Researcher: The target is the UPF0102 protein A3729_02680 from Oceanospirillales.

Target sequence: MLSKGLAYEQIAEKYLRTQGLKSITNNYRSKFGEIDLIMGDKNTLVFIEVRYRARNNYGIAAETVTPHKQKKIIKTASIFLSHKKLWNMPCRFDVISISQKENSLSEQIHWHKAAFDASY

Starting minibinder sequence: PRPGESREERQRRERRHLVHAIAEIAVEALTYMAHKKGRTGGLRAYLRRLLAAETPAEFEAVLRQILERFGITEEDKYDFLL

The two are predicted to dock like this:
Amino acid sequence: MLSKGLAYEQIAEKYLRTQGLKSITNNYRSKFGEIDLIMGDKNTLVFIEVRYRARNNYGIAAETVTPHKQKKIIKTASIFLSHKKLWNMPCRFDVISISQKENSLSEQIHWHKAAFDASY
Amino acid sequence: PRPGESREERQRRERRHLVHAIAEIAVEALTYMAHKKGRTGGLRAYLRRLLAAETPAEFEAVLRQILERFGITEEDKYDFLL
């Protein structure tokens, strides 16, 4: 049986495939953190954080990745780029936020392209 | 993105920051491996050069020198990092 986090990652991955992205690696881990999805958008390497909220009234705050989490993702992405020798590819960091409306069984997906960047 | 910054300029800036991130991580891994092997003499000077790298080519060149001089493989590094 899939964990709830893994199920939402699969929902996000399927959605992004319908948007034309190609899967590369799921749940890429390092000693410093984890990246939920790594996908290709044409020539761009996309590092994706998937977030779930039980109530939509927290949506904007839930869609923001904290600086601490951003740093972990950036470190892990740097390891991926170095390990796979992909420094030449442009990259970006996206957030997928999945929520369920209070009076609905359907899920809402919010895709935040380039939600943050590697900061200095 | 910064005002007036082209797409190419933004990509160079972001790549520089990613190189700085991997350099800090590599310093941690290399220090661990050198300590594990009991070989730390002279390593600090090399690590300073690694942290000063601003491009992938610069990073890789210095890293190669460290790996060669201290007998550390990239596999050893990734065994630590992953």
């Amino acid at each position: 049986m899939l964990s709830k986090g893994l199920a939402y990652e699969q929902i996000a991955e399927k959605y992004l495939r319908t948007q034309g992205l190609k899967s590369i690696t799921n749940n890429y881990r390092s000693k410093f953190g984890e990246i939920d999805l790594i996908m290709g958008d044409k020539n761009t390497l996309v590092f994706i954080e998937v977030r779930y909220r039980a109530r939509n009234n927290y949506g904007i705050a839930a869609e923001t990745v904290t600086p601490h989490k951003q740093k972990k993702i950036i470190k892990t992405a740097s390891i991926f780029l170095s390990h796979k020798k992909l420094w030449n590819m442009p990259c970006r960091f996206d957030v997928i936020s999945i929520s369920q409306k209070e009076n609905s069984l359907s899920e809402q997906i919010h895709w935040h392209k380039a939600a943050f960047d590697a900061s200095y | 993105p910064r005002p007036g910054e082209s797409r190419e300029e933004r990509q160079r800036r972001e790549r520089r920051h990613l190189v700085h991130a991997i350099a800090e991580i590599a310093v941690e891994a290399l220090t661990y491996m050198a300590h594990k092997k009991g070989r730390t003499g002279g390593l600090r000077a090399y690590l300073r050069r690694l942290l000063a790298a601003e491009t992938p080519a610069e990073f890789e060149a210095v890293l190669r020198q460290i790996l060669e001089r201290f007998g550390i493989t990239e596999e050893d590094k990734y065994d630590f990092l992953l």

All structures and binding outcomes here are computed rather than measured.

Hypothetically, would mutating the binder's glutamate 28 to phenylalanine make binding worse or better?

Modeller: Worse, by prediction, so Glu28 stays. It only grazes the target's Phe32. A second aromatic ring might seem a natural partner, but the variant cannot be placed reliably on the target, so the contacts offer no explanation.

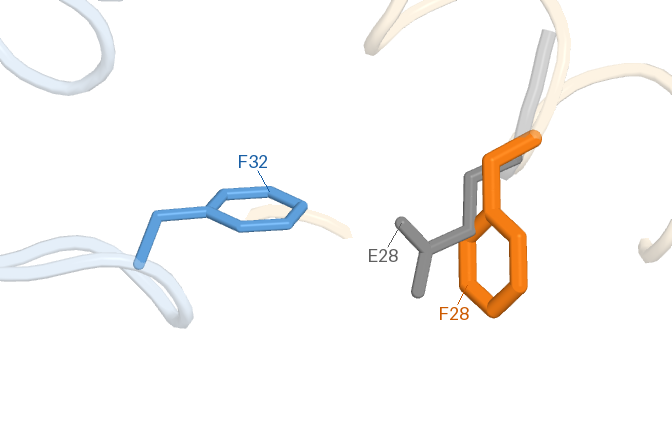
Binder glutamate 28 to phenylalanine near target Phe32, with the old side chain gray, the new one orange and target residues blue. In every panel, a dashed line is a polar contact in that particular model; the text goes by what most predictions agree on, which may be fewer bonds.

Researcher: Compared with the starting design, does changing isoleucine 25 to leucine and tyrosine 78 to arginine improve binding?

Modeller: No, predicted binding declines sharply, and neither mutation is kept. Binder Ile25 rests against target Phe32, Lys75 and Ile79, while binder Tyr78 touches and hydrogen-bonds to target Ser82 and His83. The variant has no dependable pose, and this trial cannot separate the two effects.

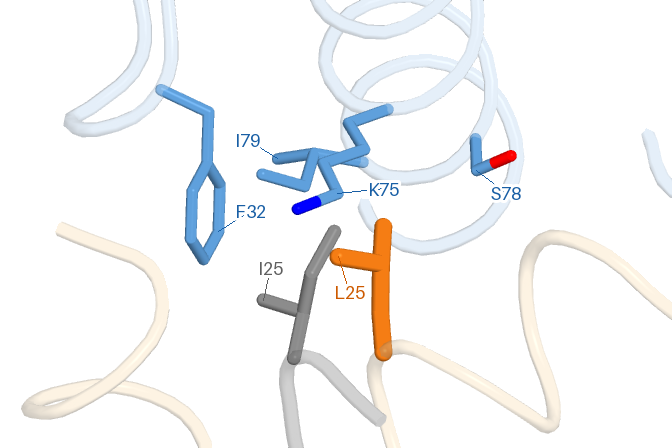
Binder isoleucine 25 to leucine, with target Phe32, Lys75, Ser78 and Ile79.

Researcher: If we swap phenylalanine 80 to tyrosine, does the binder hold on any differently?

Modeller: Yes, it is predicted to hold on better, making this the best design so far. Both rings lie against target Lys31. Elsewhere, binder Ala21 gains contact with target Tyr120, and binder Leu18 loses a backbone hydrogen bond to target Ser78. A more polar ring may suit a lysine neighbour, though the hydroxyl shows no new bond.

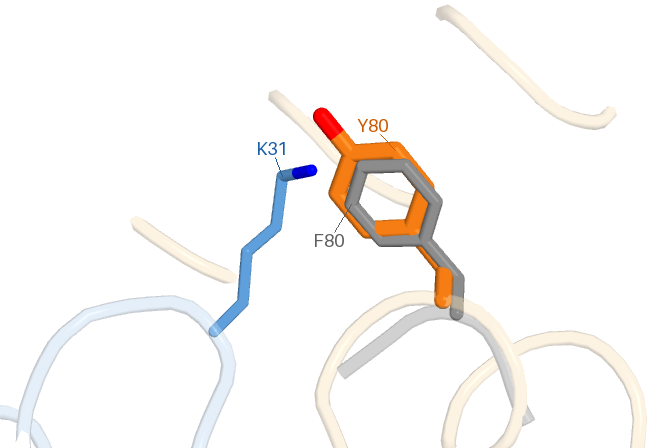
Binder phenylalanine 80 to tyrosine, beside target Lys31.

Researcher: Would tyrosine 78 to leucine help or hurt the interaction?

Modeller: It hurts in the prediction, so Tyr78 stays. Leucine still touches target His83, but cannot make tyrosine's hydrogen bonds to target Ser82 and the His83 backbone. The cost could come from losing those bonds or the broad aromatic ring.

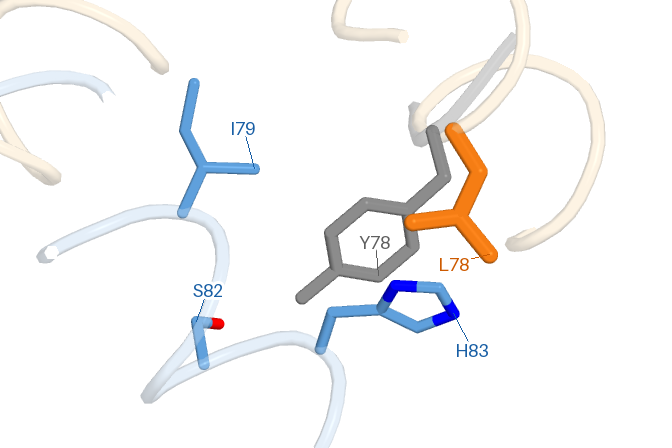
Binder tyrosine 78 to leucine, with target Ile79, Ser82 and His83.

Researcher: Does isoleucine 25 to alanine make this a weaker binder?

Modeller: No, a far stronger one is predicted, and Ala25 is carried forward. Alanine still reaches target Phe32, Lys75 and Ile79. Binder Glu24 gains a salt bridge to target Lys75, the binder's Ile22 backbone bonds to target Ser78, and binder Leu18 meets target Leu81, although binder Ala21 leaves target Tyr120. The smaller side chain probably lets the binder's first helix settle closer to the target helix.

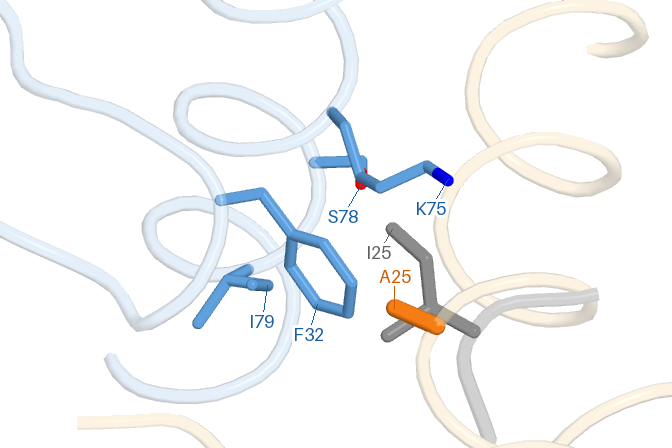
Binder isoleucine 25 to alanine, with target Phe32, Lys75, Ser78 and Ile79.

Researcher: Sort glutamate 14 to aspartate plus tyrosine 78 to arginine into one of three bins: stronger binder, weaker binder or no change.

Modeller: Weaker binder, by a large predicted margin, so both are dropped. Binder Asp14 keeps a negative charge near target Asp117 while losing glutamate's packing there. Binder Arg78 finds no lasting partner, giving up tyrosine's bonds to target Ser82 and His83. Either mutation could contribute.

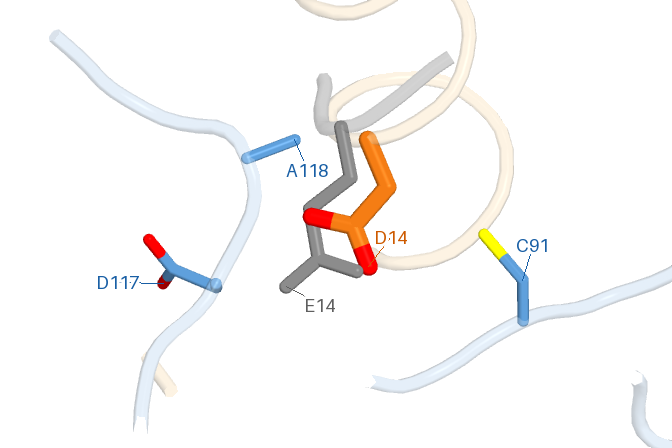
Binder glutamate 14 to aspartate, with target Cys91, Asp117 and Ala118.

Researcher: Would leucine 18 to asparagine with alanine 21 to leucine make binding worse or better?

Modeller: Far worse, as modelled, and neither is kept. Binder Leu18 nestles among target Ser78, Leu81, Trp87 and Ala118, while binder Ala21 skims target Ile74, Lys75 and Ser78. No reliable pose emerges for the variant. A polar amide plausibly suits that largely hydrophobic patch poorly, though leucine at position 21 may also matter.

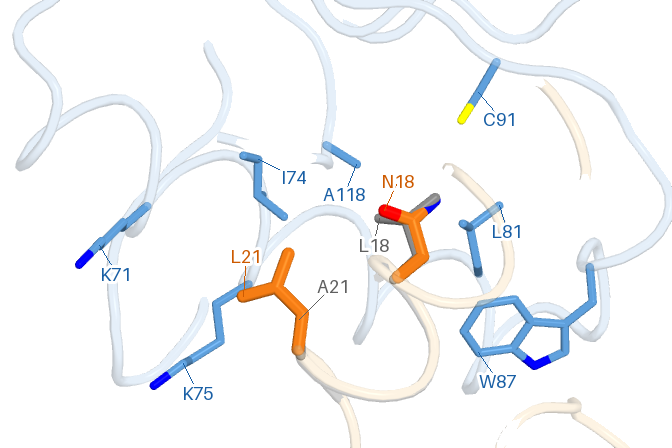
Binder leucine 18 to asparagine and alanine 21 to leucine, laid onto the earlier design's pose near target Ile74, Lys75, Leu81 and Trp87.

Researcher: Against the best design so far, does arginine 15 to phenylalanine improve binding?

Modeller: No, computed binding declines steeply, so Arg15 stays. It hydrogen-bonds to the backbone of target Trp87, which a phenylalanine side chain cannot do. That may explain the loss, but the variant's placement is too uncertain to tell.

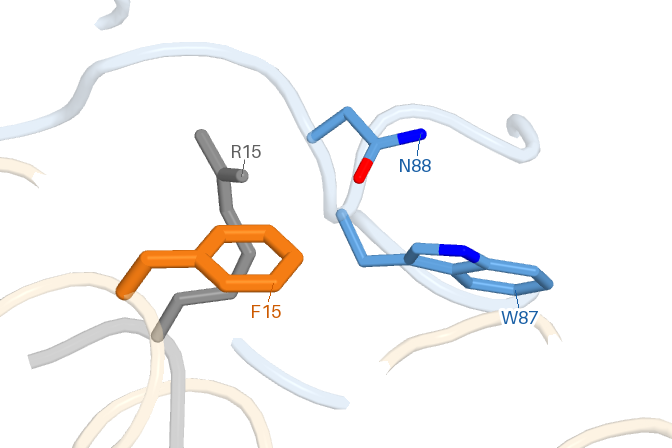
Binder arginine 15 to phenylalanine, with target Trp87 and Asn88.

Researcher: If we swap arginine 10 to phenylalanine and glutamate 14 to glutamine, does the hold change?

Modeller: Yes, the predicted hold is better, and both join the best design so far. Binder Arg10 has no stable contact, whereas Phe10 lies against target Asp117. Binder Gln14 removes a negative charge beside that aspartate and hydrogen-bonds to the backbones of target Cys91 and Ala118. Binder Gln11 also gains contacts with target Pro90 and Cys91. Relieved repulsion and new bonds probably help, but neither mutation is tested alone.

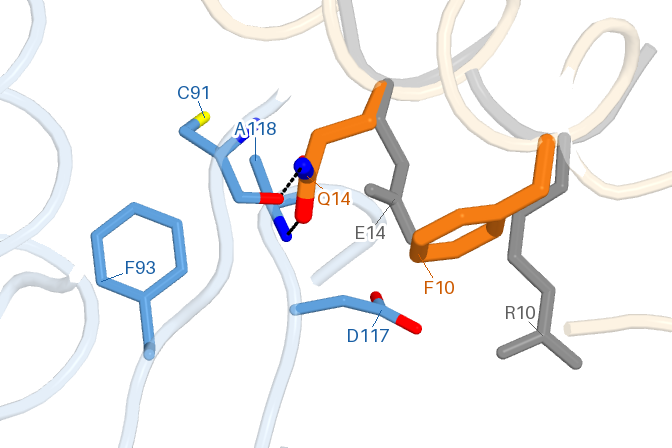
Binder arginine 10 to phenylalanine and glutamate 14 to glutamine, with target Cys91, Phe93, Asp117 and Ala118.

Researcher: Would alanine 21 to glutamate help or hurt?

Modeller: Neither, really, in the prediction, so Ala21 stays. Where alanine hardly reaches the target, glutamate presses against its Ile74 and Lys75, forms a salt bridge with that lysine and hydrogen-bonds to its Tyr120. The cost of stripping water from a charged group may offset these gains, and binder Leu18 also loses contact with target Leu81.

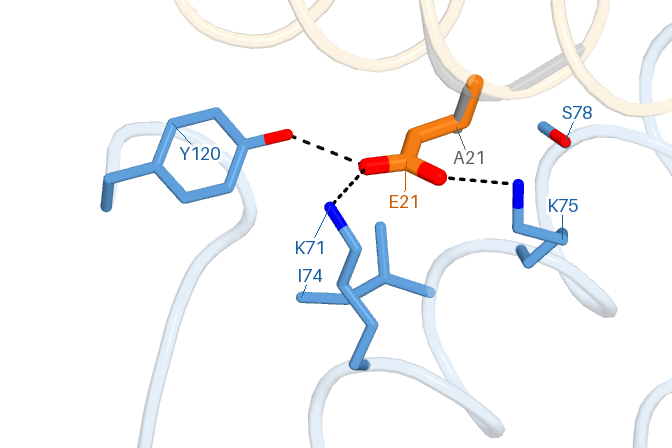
Binder alanine 21 to glutamate, with target Ile74, Lys75, Ser78 and Tyr120.

Researcher: Does lysine 77 to arginine weaken the binder?

Modeller: No, predicted binding is essentially unchanged, and Lys77 remains. Lysine brushes target Ser82, and arginine hydrogen-bonds to it. That bond may be worth little more than the bonds to water it replaces.

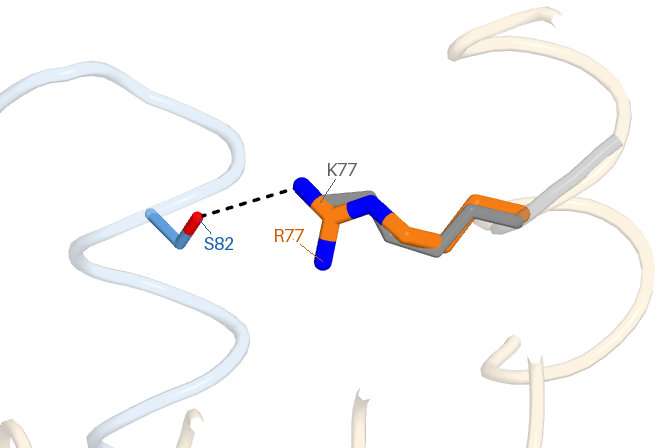
Binder lysine 77 to arginine, beside target Ser82.

Researcher: Which bin fits the binder's leucine 81 to arginine plus leucine 82 to serine: stronger, weaker or no change?

Modeller: Much weaker, as computed, so both leucines stay. Binder Leu81 pairs backbone to backbone with target Lys31 and covers target Phe32 and Ile79; Arg81 instead bonds to target His83. Binder Leu82 lies against target Tyr28, Ser30 and His83, whereas serine only grazes target Lys31. Together the mutations appear to dislodge the binder's hydrophobic tail.

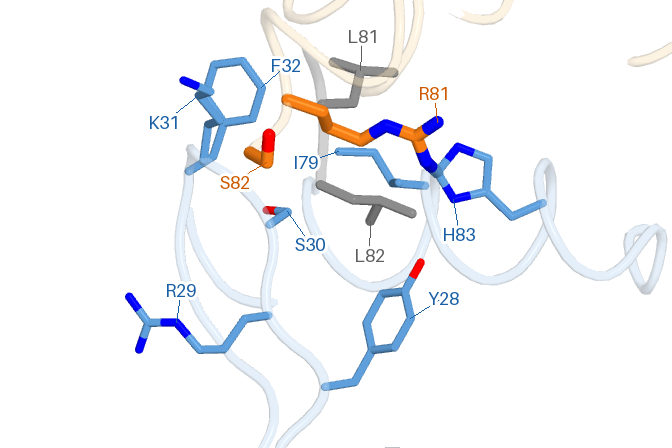
Binder leucine 81 to arginine and leucine 82 to serine, with target Tyr28 through Phe32, Ile79 and His83.

Researcher: Hypothetically, would isoleucine 22 to asparagine make binding worse or better?

Modeller: Neither better nor worse, by prediction, so Ile22 is retained. Asparagine loses contact with target Ile79 and Ser82, but keeps the backbone hydrogen bond to target Ser78 and still touches it and Trp87. Those remaining contacts seem sufficient.

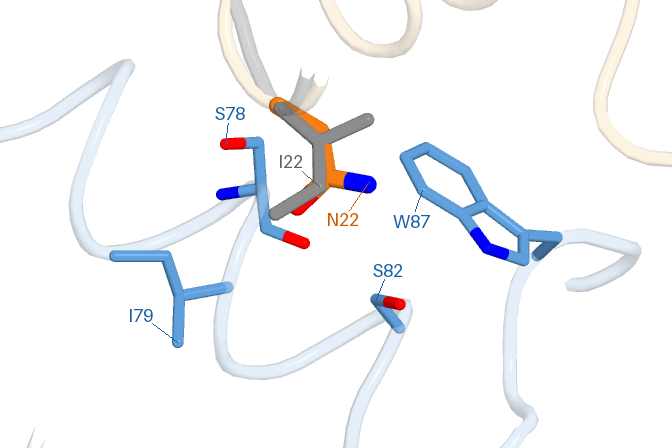
Binder isoleucine 22 to asparagine, with target Ser78, Ile79, Ser82 and Trp87.

Researcher: Does glutamine 11 to glutamate with leucine 18 to lysine improve on the best design so far?

Modeller: No, predicted binding falls sharply, and both are discarded. Binder Gln11 touches target Pro90 and bonds to the Cys91 backbone, while binder Leu18 fills the patch by target Leu81 and Trp87. The variant has no trustworthy pose. Burying a charge at position 18 is a likely penalty, though glutamate's share is unknown.

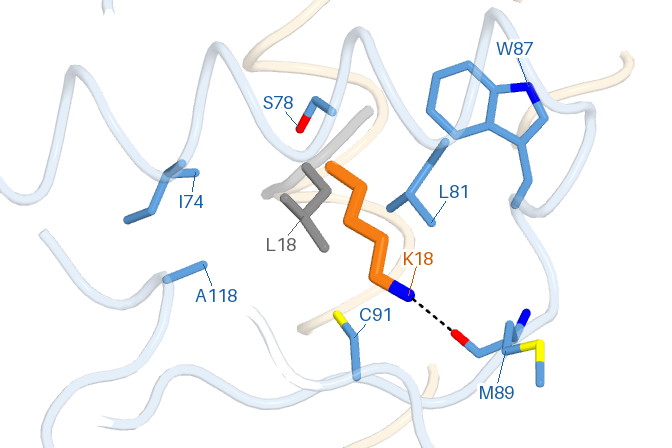
Binder leucine 18 to lysine, with target Ser78, Leu81, Trp87 and Ala118.

Researcher: If we swap glutamine 11 to arginine and isoleucine 22 to alanine, does the binder hold on differently?

Modeller: Not really; the modelled hold is about the same, and neither is adopted. Binder Arg11 still touches target Pro90 but loses the Cys91 bond. Binder Ala22, like asparagine, keeps its contacts with target Ser78 and Trp87. New hydrogen bonds from binder Glu60 to target Ser82 and Trp87 may compensate for lost packing.

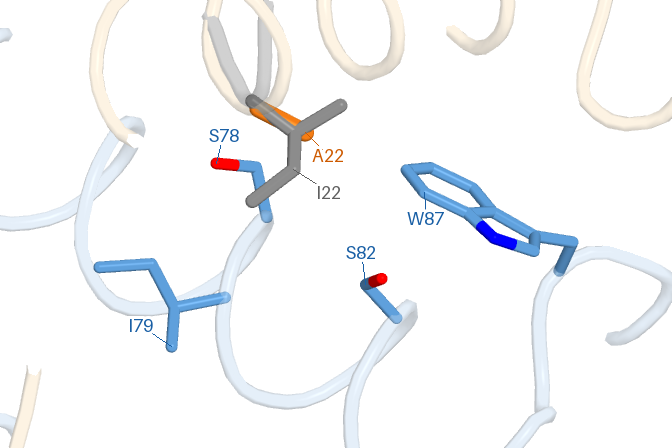
Binder isoleucine 22 to alanine, with target Ser78, Ile79, Ser82 and Trp87.

Researcher: Would the binder's phenylalanine 59 to tyrosine plus leucine 81 to arginine help or hurt?

Modeller: They are expected to hurt, so neither is kept. Either ring at position 59 only skims target Ser82. Binder Arg81 gives up leucine's contacts with target Lys31, Phe32 and Ile79, and sits against target Ser30, near the positive charge of Arg29. That makes arginine the likelier cause, although it is not tested alone.

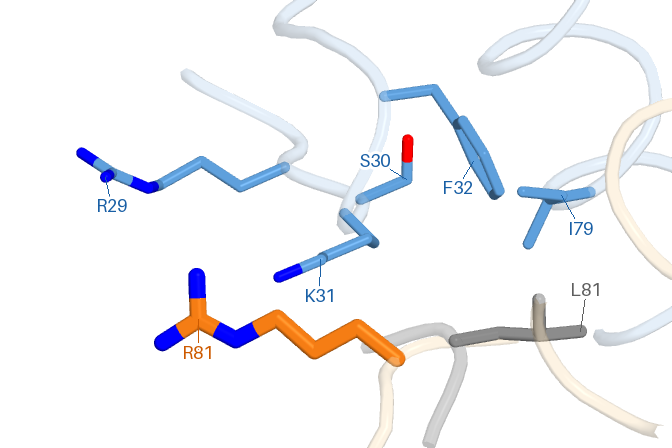
Binder leucine 81 to arginine, with target Arg29 through Phe32 and Ile79.

Researcher: Does glutamate 60 to asparagine with tyrosine 78 to phenylalanine make a weaker binder?

Modeller: No, computed binding is about level, and the best design so far stands. Binder Asn60 loses glutamate's faint contacts with target Ser82 and Trp87. Binder Phe78 lacks tyrosine's hydrogen bonds but lies against target Ile79, Ser82 and His83. Since leucine here fares worse, the ring probably matters more than the hydroxyl.

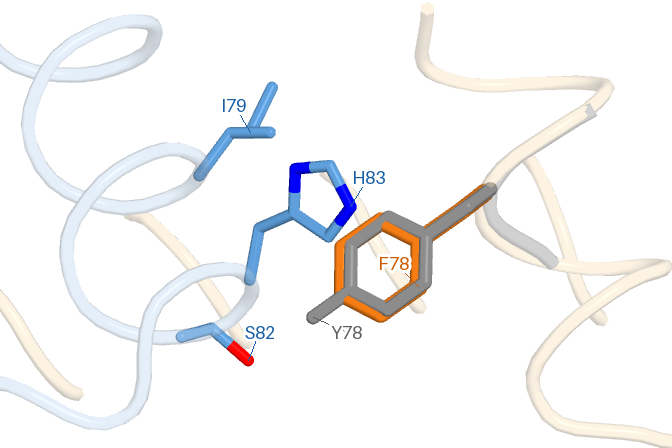
Binder tyrosine 78 to phenylalanine, with target Ile79, Ser82 and His83.

Researcher: Sort the binder's glutamine 11 to methionine plus leucine 81 to glutamine: stronger, weaker or no change.

Modeller: Far weaker, by prediction, so both are dropped. Binder Met11 keeps target Pro90 but loses the Cys91 bond, a loss tolerated in the Arg11 variant. Binder Gln81 makes only glancing contacts, without leucine's backbone bond to target Lys31 or its close fit against Phe32 and Ile79. This again suggests that position 81 needs a hydrophobic side chain.

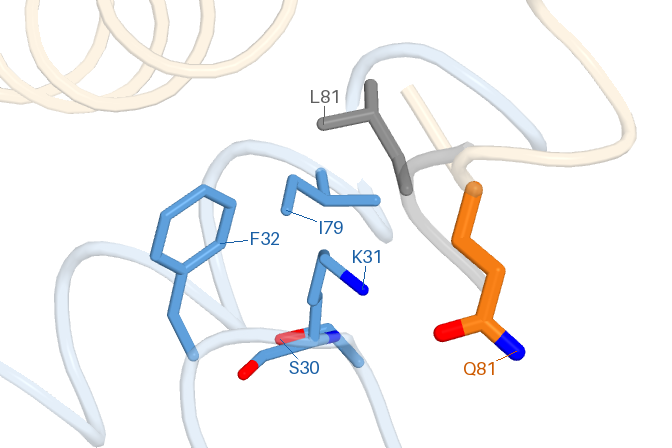
Binder leucine 81 to glutamine, with target Ser30, Lys31, Phe32 and Ile79.

Researcher: Would proline 1 to serine make binding worse or better?

Modeller: Neither, as modelled, so Pro1 stays. Proline has no persistent target contact, and serine scarcely reaches target Asp117, so this end of the binder seems to contribute little.

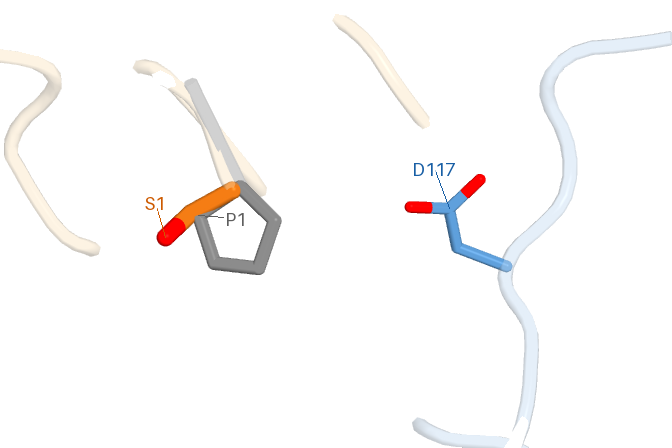
Binder proline 1 to serine, near target Asp117.

Researcher: Which design is best overall?

Modeller: The one combining arginine 10 to phenylalanine, glutamate 14 to glutamine, isoleucine 25 to alanine and phenylalanine 80 to tyrosine. It is predicted to bind far better than the start, with a confidently modelled interface.

Final sequence: PRPGESREEFQRRQRRHLVHAIAEAAVEALTYMAHKKGRTGGLRAYLRRLLAAETPAEFEAVLRQILERFGITEEDKYDYLL

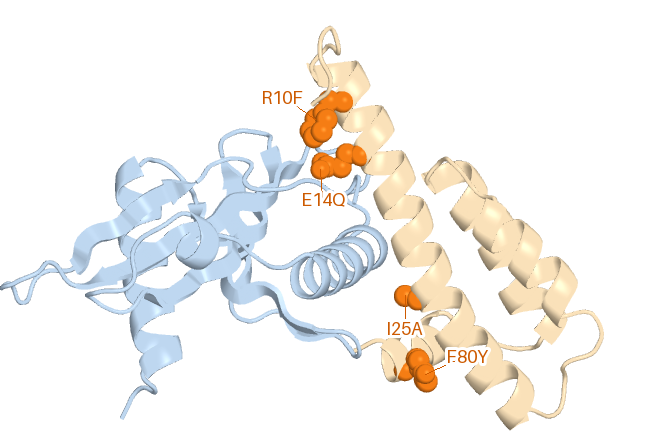
The final complex, with the target pale blue, the binder pale orange and side chains that differ from the start as orange spheres.

Researcher: What does this target want from a binder?

Modeller: Along the binder's first helix, the predictions favor a small residue at position 25, facing target Phe32, Lys75 and Ile79, and hydrophobic Leu18 beside target Leu81 and Trp87. They also favor binder Arg15 and neutral Gln14 bonding to the target's backbone, the latter in company with Phe10. At the binder's other end, they favor an aromatic ring at 78, tyrosine at 80 and leucines at 81 and 82, though the evidence for positions 18, 81 and 82 comes from paired mutations.

Binder position 22 tolerates smaller or polar residues, and extra polar bonds from 21 or 77 bring no predicted gain. The predictions argue against bulk at 25, phenylalanine at 15 or 28, negative charge at 14 beside target Asp117, and polar or charged replacements for the interface leucines.